# Side-chain changes in a minibinder against a DUF4440 protein

The target is a bacterial DUF4440 domain-containing protein.

Target sequence: MQQSEPSPADVAVLIALEEAMWRAETRFDPKFMQQHLAADFIELGRSGRRYSRAQCLAAPPQTIGCRLPLSNLELRLLDADTAQLLYDSIVTRETGELEYTHRSSLWTRTANGWVMRFHQGTPFVPDELNA

Starting binder sequence: MSILLMILAVLYLLGRSDKIEPKVIIETMESILKVEEKKSPELAGYLRRTIKAFKGGDKEKALKEANEMLRVGAKRRREEYARKKKGGKKNQ

Structure prediction before any mutation:
């Protein structure tokens, strides 16, 4: 009899948190990142490199040229305390070139809020550019 | 909910304002304002201007005010964290 659908509040919070990872003001706020990255966080970056939590926390502040709101965003509540976000990031490089990446993030609910446990990016070329 | 999360919620609603009923957006922002008025008059000021701009149909101005609110809120949180890390307490 338990409902498995995400509440509107959980949807809003999870999407806001994911988008906060693409805003310089929050991505490079040490307290925010320490609060919202799980102790065992792992990223498989779009480059194919693996990044630890410590490496993500140590990244120097820089501009993030990511289009917001995130494109094609889908939230899947895998259980009451586990959510997956799927979306596309569109990042403008310093050269003006656009980077398109399929993204997947896994979040888990803790007593202190949601934390990201996993993030992965896979480069792609959008169909519009192929047409 | 921390102040940054409340600001991020506002930015979420504005970014999806074409897919969310305006009444829901306005009511949610006003609920957040009631909380922030007690905690931070400065941030509440940004939120009031955000709500006014959104009600007036100026989504671009609403987003600009909300992004400024995020920048100010994040800066103050960093300054507070730096003081606590150095062990300094300003006044209590």
């Amino acid at each position: 009899m338990q409902q498995s659908e995400p509440s509107p509040a959980d949807v809003a919070v999870l999407i806001a948190l994911e988008e906060a990872m693409w805003r310089a003001e929050t991505r490079f706020d040490p307290k925010f990142m320490q609060q919202h990255l799980a102790a065992d966080f792992i990223e498989l970056g779009r480059s194919g490199r693996r990044y630890s939590r410590a490496q993500c926390l140590a990244a120097p502040p820089q501009t993030i040229g990511c289009r917001l709101p995130l494109s094609n965003l889908e939230l899947r509540l895998l259980d009451a305390d586990t959510a997956q976000l799927l979306y596309d990031s569109i990042v403008t490089r310093e050269t003006g070139e656009l980077e398109y990446t399929h993204r997947s993030s896994l979040w888990t609910r803790t007593a202190n809020g949601w934390v990201m446990r996993f993030h992965q990016g896979t480069p792609f070329v959008p169909d519009e550019l192929n047409a | 909910m921390s102040i940054l999360l409340m600001i991020l919620a506002v930015l979420y609603l504005l970014g999806r304002s074409d897919k969310i009923e305006p009444k829901v957006i306005i009511e949610t922002m006003e609920s957040i304002l009631k909380v922030e008025e007690k905690k931070s008059p400065e941030l509440a000021g940004y939120l009031r201007r955000t709500i006014k701009a959104f009600k007036g149909g100026d989504k671009e101005k609403a987003l600009k005010e909300a992004n400024e609110m995020l920048r100010v809120g994040a800066k103050r949180r960093r300054e507070e964290y730096a003081r606590k890390k150095k062990g300094g307490k300003k006044n209590q």

All structures and binding effects here are computed predictions, with no experimental measurement behind them.

## 1. R77→M

In the starting design, our first reference, binder R77 on helix 4 hydrogen-bonds to target Q35 and rests against the similarly charged K31. What does uncharged methionine do here?

Result: The predicted effect is negative, and no reliable binding pose emerges. Losing the hydrogen bond may outweigh any relief from repulsion.

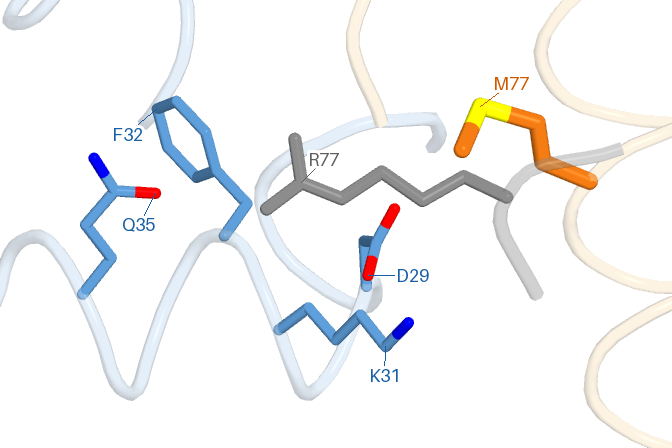
R77→M, with the old side chain in gray, the new one in orange and target D29, K31, F32 and Q35 in blue. The close-ups each come from a single predicted structure, whose polar contacts are dashed; the description keeps to bonds found in a majority of the models.

## 2. R77→K

Can lysine, also positive, stand in for binder R77 beside target K31 and Q35?

Result: This candidate is predicted to bind worse. K77 only grazes target D29, so it probably keeps the drawback of positive charge without arginine's compensating contacts.

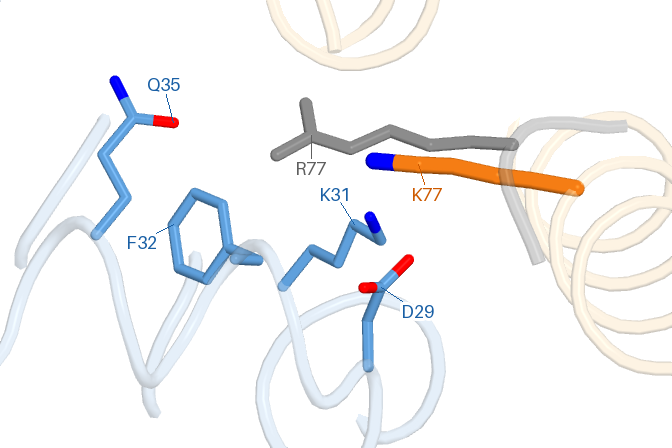
R77→K beside target D29, K31, F32 and Q35.

## 3. L11→Y

Binder L11, on helix 1, lies against target R23. What happens with a larger, aromatic side chain?

Result: A large loss is predicted. The binder cannot be placed with confidence, perhaps because the ring does not fit the space leucine occupies.

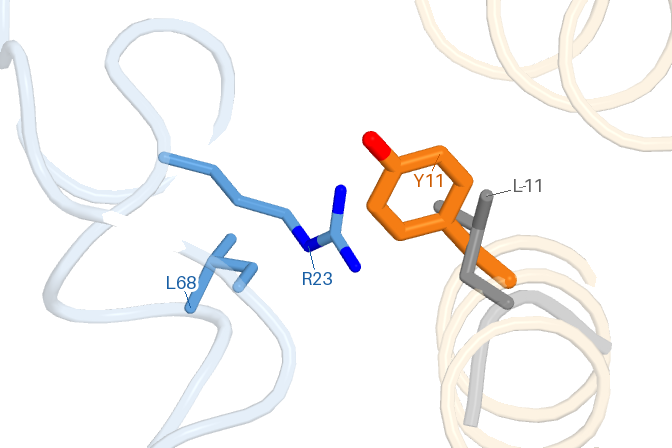
L11→Y overlaid on the reference pose, with target R23 and L68.

## 4. L11→D

Target R23, which binder L11 touches, is positive. How does a negative aspartate fare beside it?

Result: The change is predicted to weaken binding greatly, leaving the pose uncertain. Arginine offers a hydrocarbon stem as well as a charge, and nonpolar packing may be what counts here.

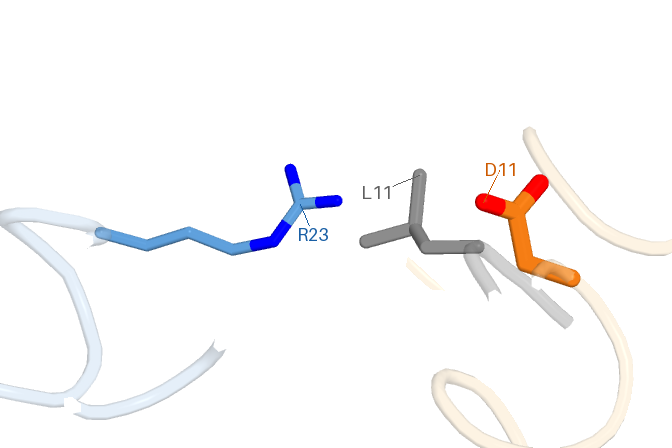
L11→D next to target R23.

## 5. R77→D

What if the charge of binder R77, which contacts target K31 and Q35, is reversed?

Result: This candidate is predicted to bind better and becomes the reference. D77 forms a salt bridge with target K31 and also touches D29. Binder R78 now meets target P30, and binder Y81 hydrogen-bonds to target Q34. Attraction to K31 and these added contacts seem to outweigh the like charge of D29.

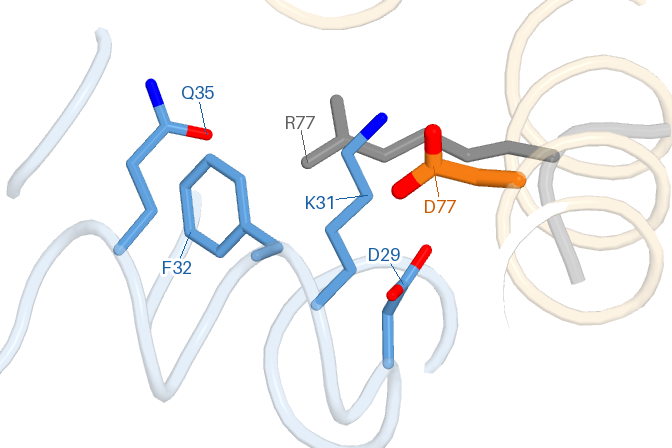
R77→D among target D29, K31, F32 and Q35.

## 6. R71→H

Binder R71, on helix 4, leans on target E25. What follows from a shorter, mostly neutral histidine?

Result: Predicted binding is about the same, so the reference stays. H71 hardly reaches E25, suggesting that close contact from this position is dispensable.

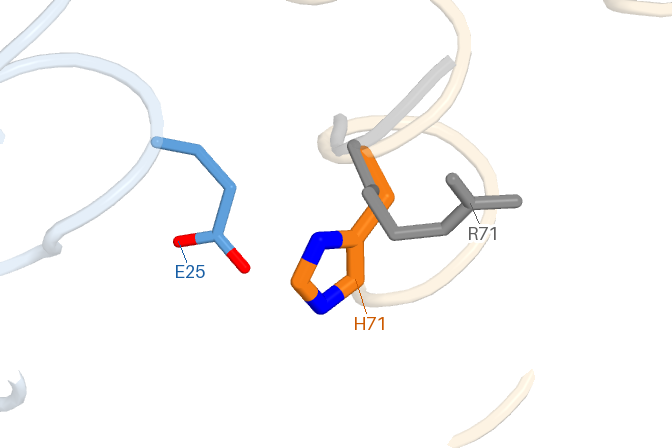
R71→H near target E25.

## 7. Y81→D

On helix 4, binder Y81 touches target P30 and K31 and hydrogen-bonds to Q34. How does aspartate compare?

Result: The predicted effect is neutral, and Y81 is kept. D81 makes no lasting contact, and binder R78 loses its contact with target P30. These interactions apparently add little.

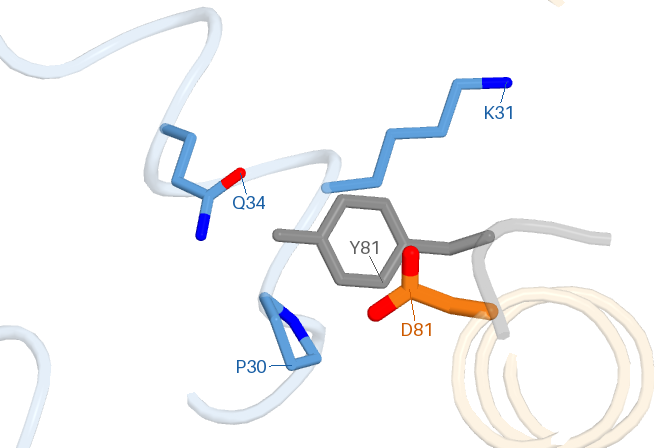
Y81→D with target P30, K31 and Q34.

## 8. L8→K

Binder L8, on helix 1, nestles against target A20, T26 and F32. What does lysine do in its place?

Result: The candidate is expected to be a much weaker binder and has no dependable pose. Burying a charge against this largely nonpolar patch is probably costly.

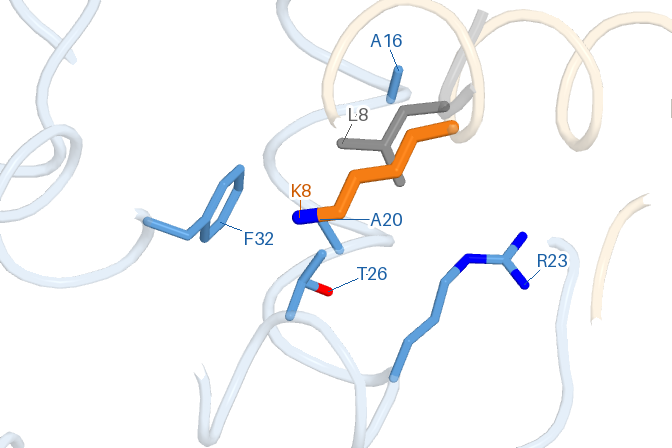
L8→K overlaid on the reference pose, with target A16, A20, R23, T26 and F32.

## 9. L70→K

Binder L70, on helix 4, contacts target R23 and E25. How does lysine fare beside these opposite charges?

Result: The predicted effect is strongly negative, with no convincing pose. Lost leucine packing and repulsion from R23 may exceed any attraction to E25.

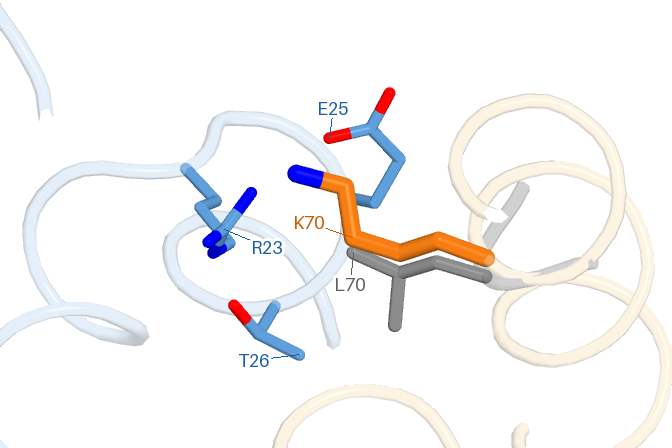
L70→K overlaid on the reference pose, with target R23, E25 and T26.

## 10. R16→K

Binder R16, on helix 1, makes a salt bridge with target E19. What happens when lysine supplies the charge?

Result: The candidate is predicted to bind far worse, and its placement is unclear. Arginine's longer reach and forked hydrogen-bonding tip may matter as well as its charge.

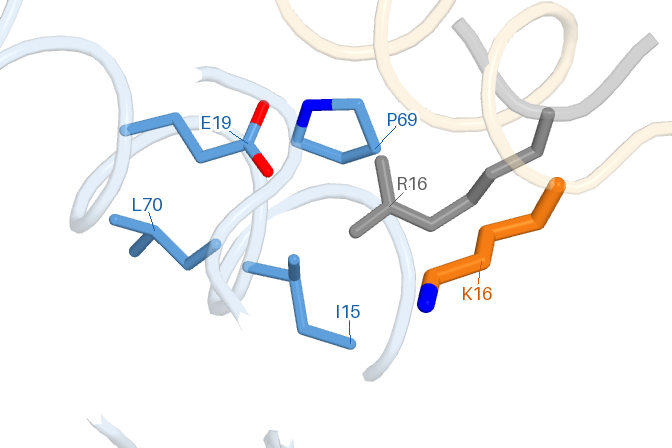
R16→K with target I15, E19, P69 and L70.

## 11. L11→E

Glutamate reaches farther than aspartate. Can it take over binder L11's contact with target R23?

Result: The predicted loss is large, and no trustworthy pose is found. Even with extra length, an opposite charge seems a poor substitute for nonpolar packing.

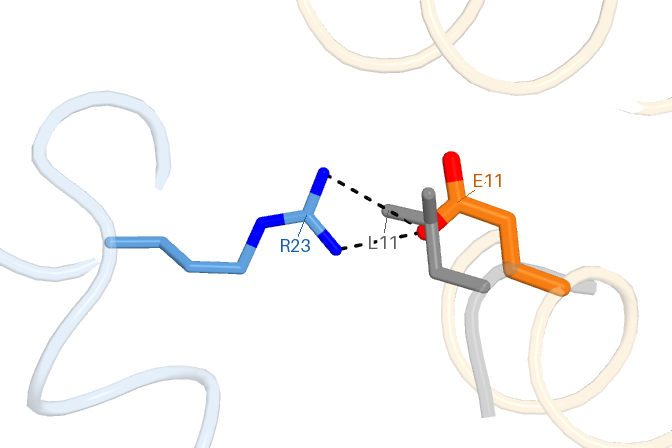
L11→E beside target R23.

## 12. L11→A

What if binder L11, against target R23, shrinks to alanine and so stays nonpolar?

Result: This is predicted to weaken binding sharply, with the pose unresolved. Taken with tyrosine and the two acids, it suggests that both leucine's size and its hydrophobic character matter.

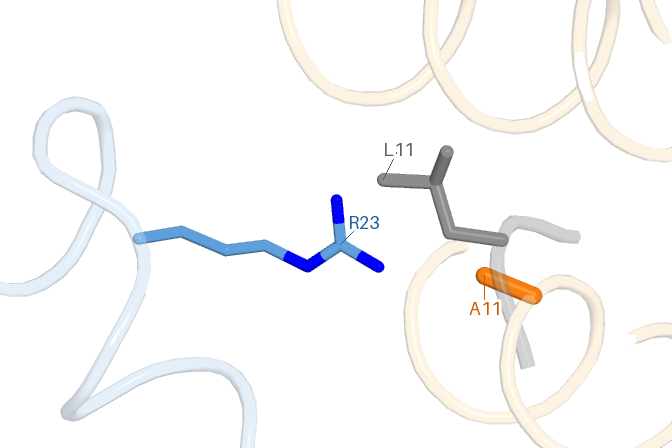
L11→A beside target R23.

## 13. K84→E

Binder K84, on helix 4, lies near target K31 in the starting design but has no stable contact in the reference. What does reversing its charge do?

Result: There is a predicted gain, and this candidate, carrying R77→D + K84→E, becomes the reference. E84 forms a salt bridge with target K31, while binder D77 gives up its own. Glutamate may be the better-placed partner, and removing a positive charge near K31 could also help.

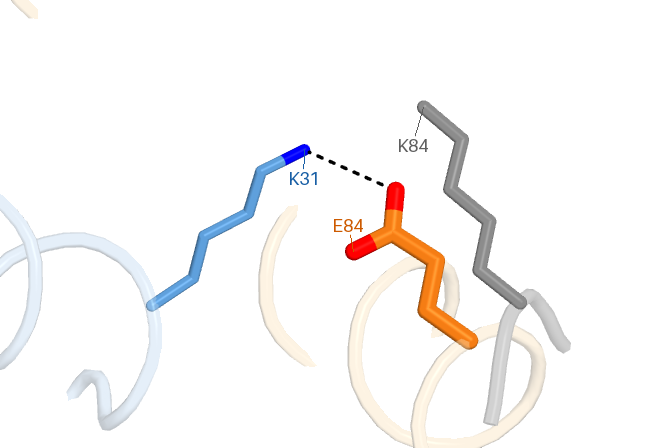
K84→E near target K31.

## 14. R71→H

Binder R71 still rests on target E25. How does histidine fare now that the binder carries E84?

Result: Predicted binding is essentially unchanged, and R71 stays. H71 again only brushes E25, which supports a minor role for this contact.

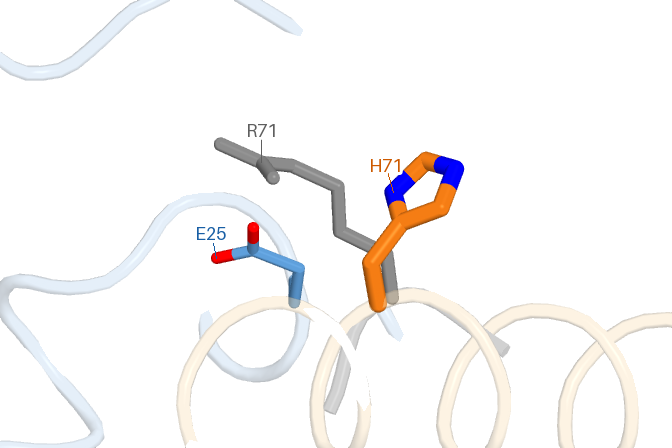
R71→H with target E25.

## 15. L70→K

Binder L70 still touches target R23 and E25. What does lysine do here in the updated reference?

Result: A much weaker binder is expected, again without a reliable pose. The distant E84 apparently cannot offset the cost of exchanging leucine for a charged residue.

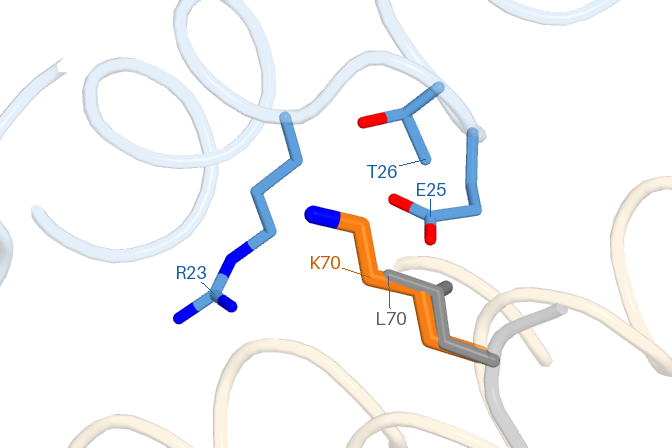
L70→K laid onto the reference pose beside target R23, E25 and T26.

## 16. A9→V

Binder A9, on helix 1, has no consistent contact with the target. What comes of a bulkier valine?

Result: The change is predicted to strengthen binding and is carried into the reference. V9 only skims target A12, V13 and A16, but binder L5 gains contact with target V13, and binder Y12 with target A16. Meanwhile, binder L70 loses contact with target R23. The benefit may come from helix 1 settling more fully onto this nonpolar surface.

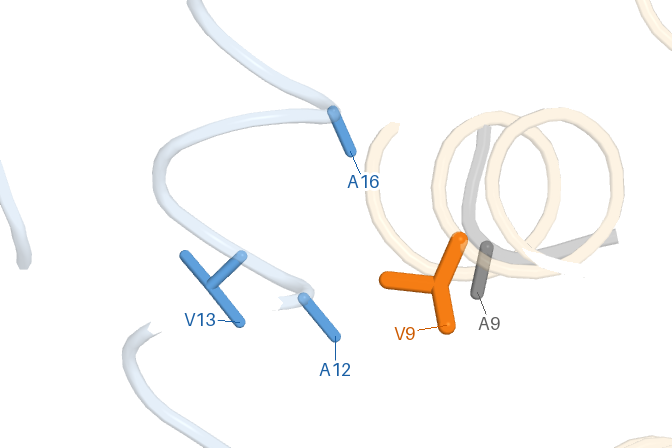
A9→V with target A12, V13 and A16.

## 17. D77→S

Binder D77 now touches target K31 and the like-charged D29 without a salt bridge. How does a small, neutral serine compare?

Result: The candidate is predicted to bind about equally well, so D77 remains. S77 hydrogen-bonds to target D29. With binder E84 available to pair with K31, a short polar residue seems sufficient here.

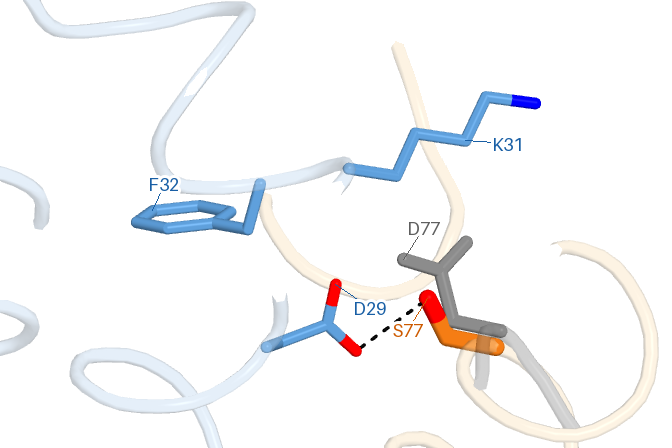
D77→S beside target D29, K31 and F32.

## 18. A74→Y

Binder A74, on helix 4, sits against target E25. What happens when its methyl group gives way to tyrosine's large side chain?

Result: The predicted effect is strongly negative. Y74 reaches target T26, D29 and F32 instead of E25, and binder D77 regains its salt bridge with target K31. These contacts alone do not explain the loss, though the ring may disturb how the helix sits.

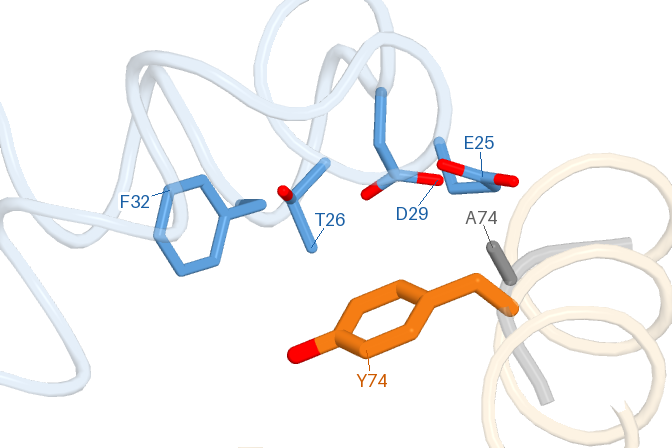
A74→Y among target E25, T26, D29 and F32.

## What the predictions favor

The best design overall carries A9→V + R77→D + K84→E. It is predicted to bind far better than the start, with a confidently modelled interface.

Final binder sequence: MSILLMILVVLYLLGRSDKIEPKVIIETMESILKVEEKKSPELAGYLRRTIKAFKGGDKEKALKEANEMLRVGAKRDREEYAREKKGGKKNQ

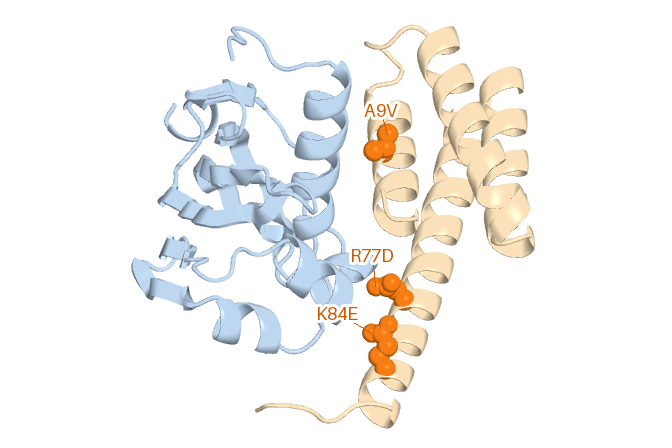
The final complex, with the target in pale blue, the binder in pale orange and the side chains that differ from the start as orange spheres.

On binder helix 1, the predictions favor well-fitted nonpolar side chains: L8 against target A20, T26 and F32, L11 against target R23, and valine over alanine at position 9. Binder L4, L5 and Y12 extend this packing, although none is varied here. At binder position 16, facing target E19, arginine is strongly preferred to lysine.

On helix 4, they favor leucine at 70 and a small alanine at 74, both against target E25. Near target K31, they favor glutamate at binder position 84 and a short polar residue at 77, either aspartate or, with E84 present, serine. Binder R71, which ends up in a salt bridge with target E25, and binder Y81 each tolerate the replacement tried. Binder N67 hydrogen-bonds to target R23, but its importance is untested.

The binder changes to avoid, by these predictions, are lysine at 8, 16 or 70; acidic, tiny or aromatic residues at 11; a bulky ring at 74; methionine at 77; and positive charges facing target K31.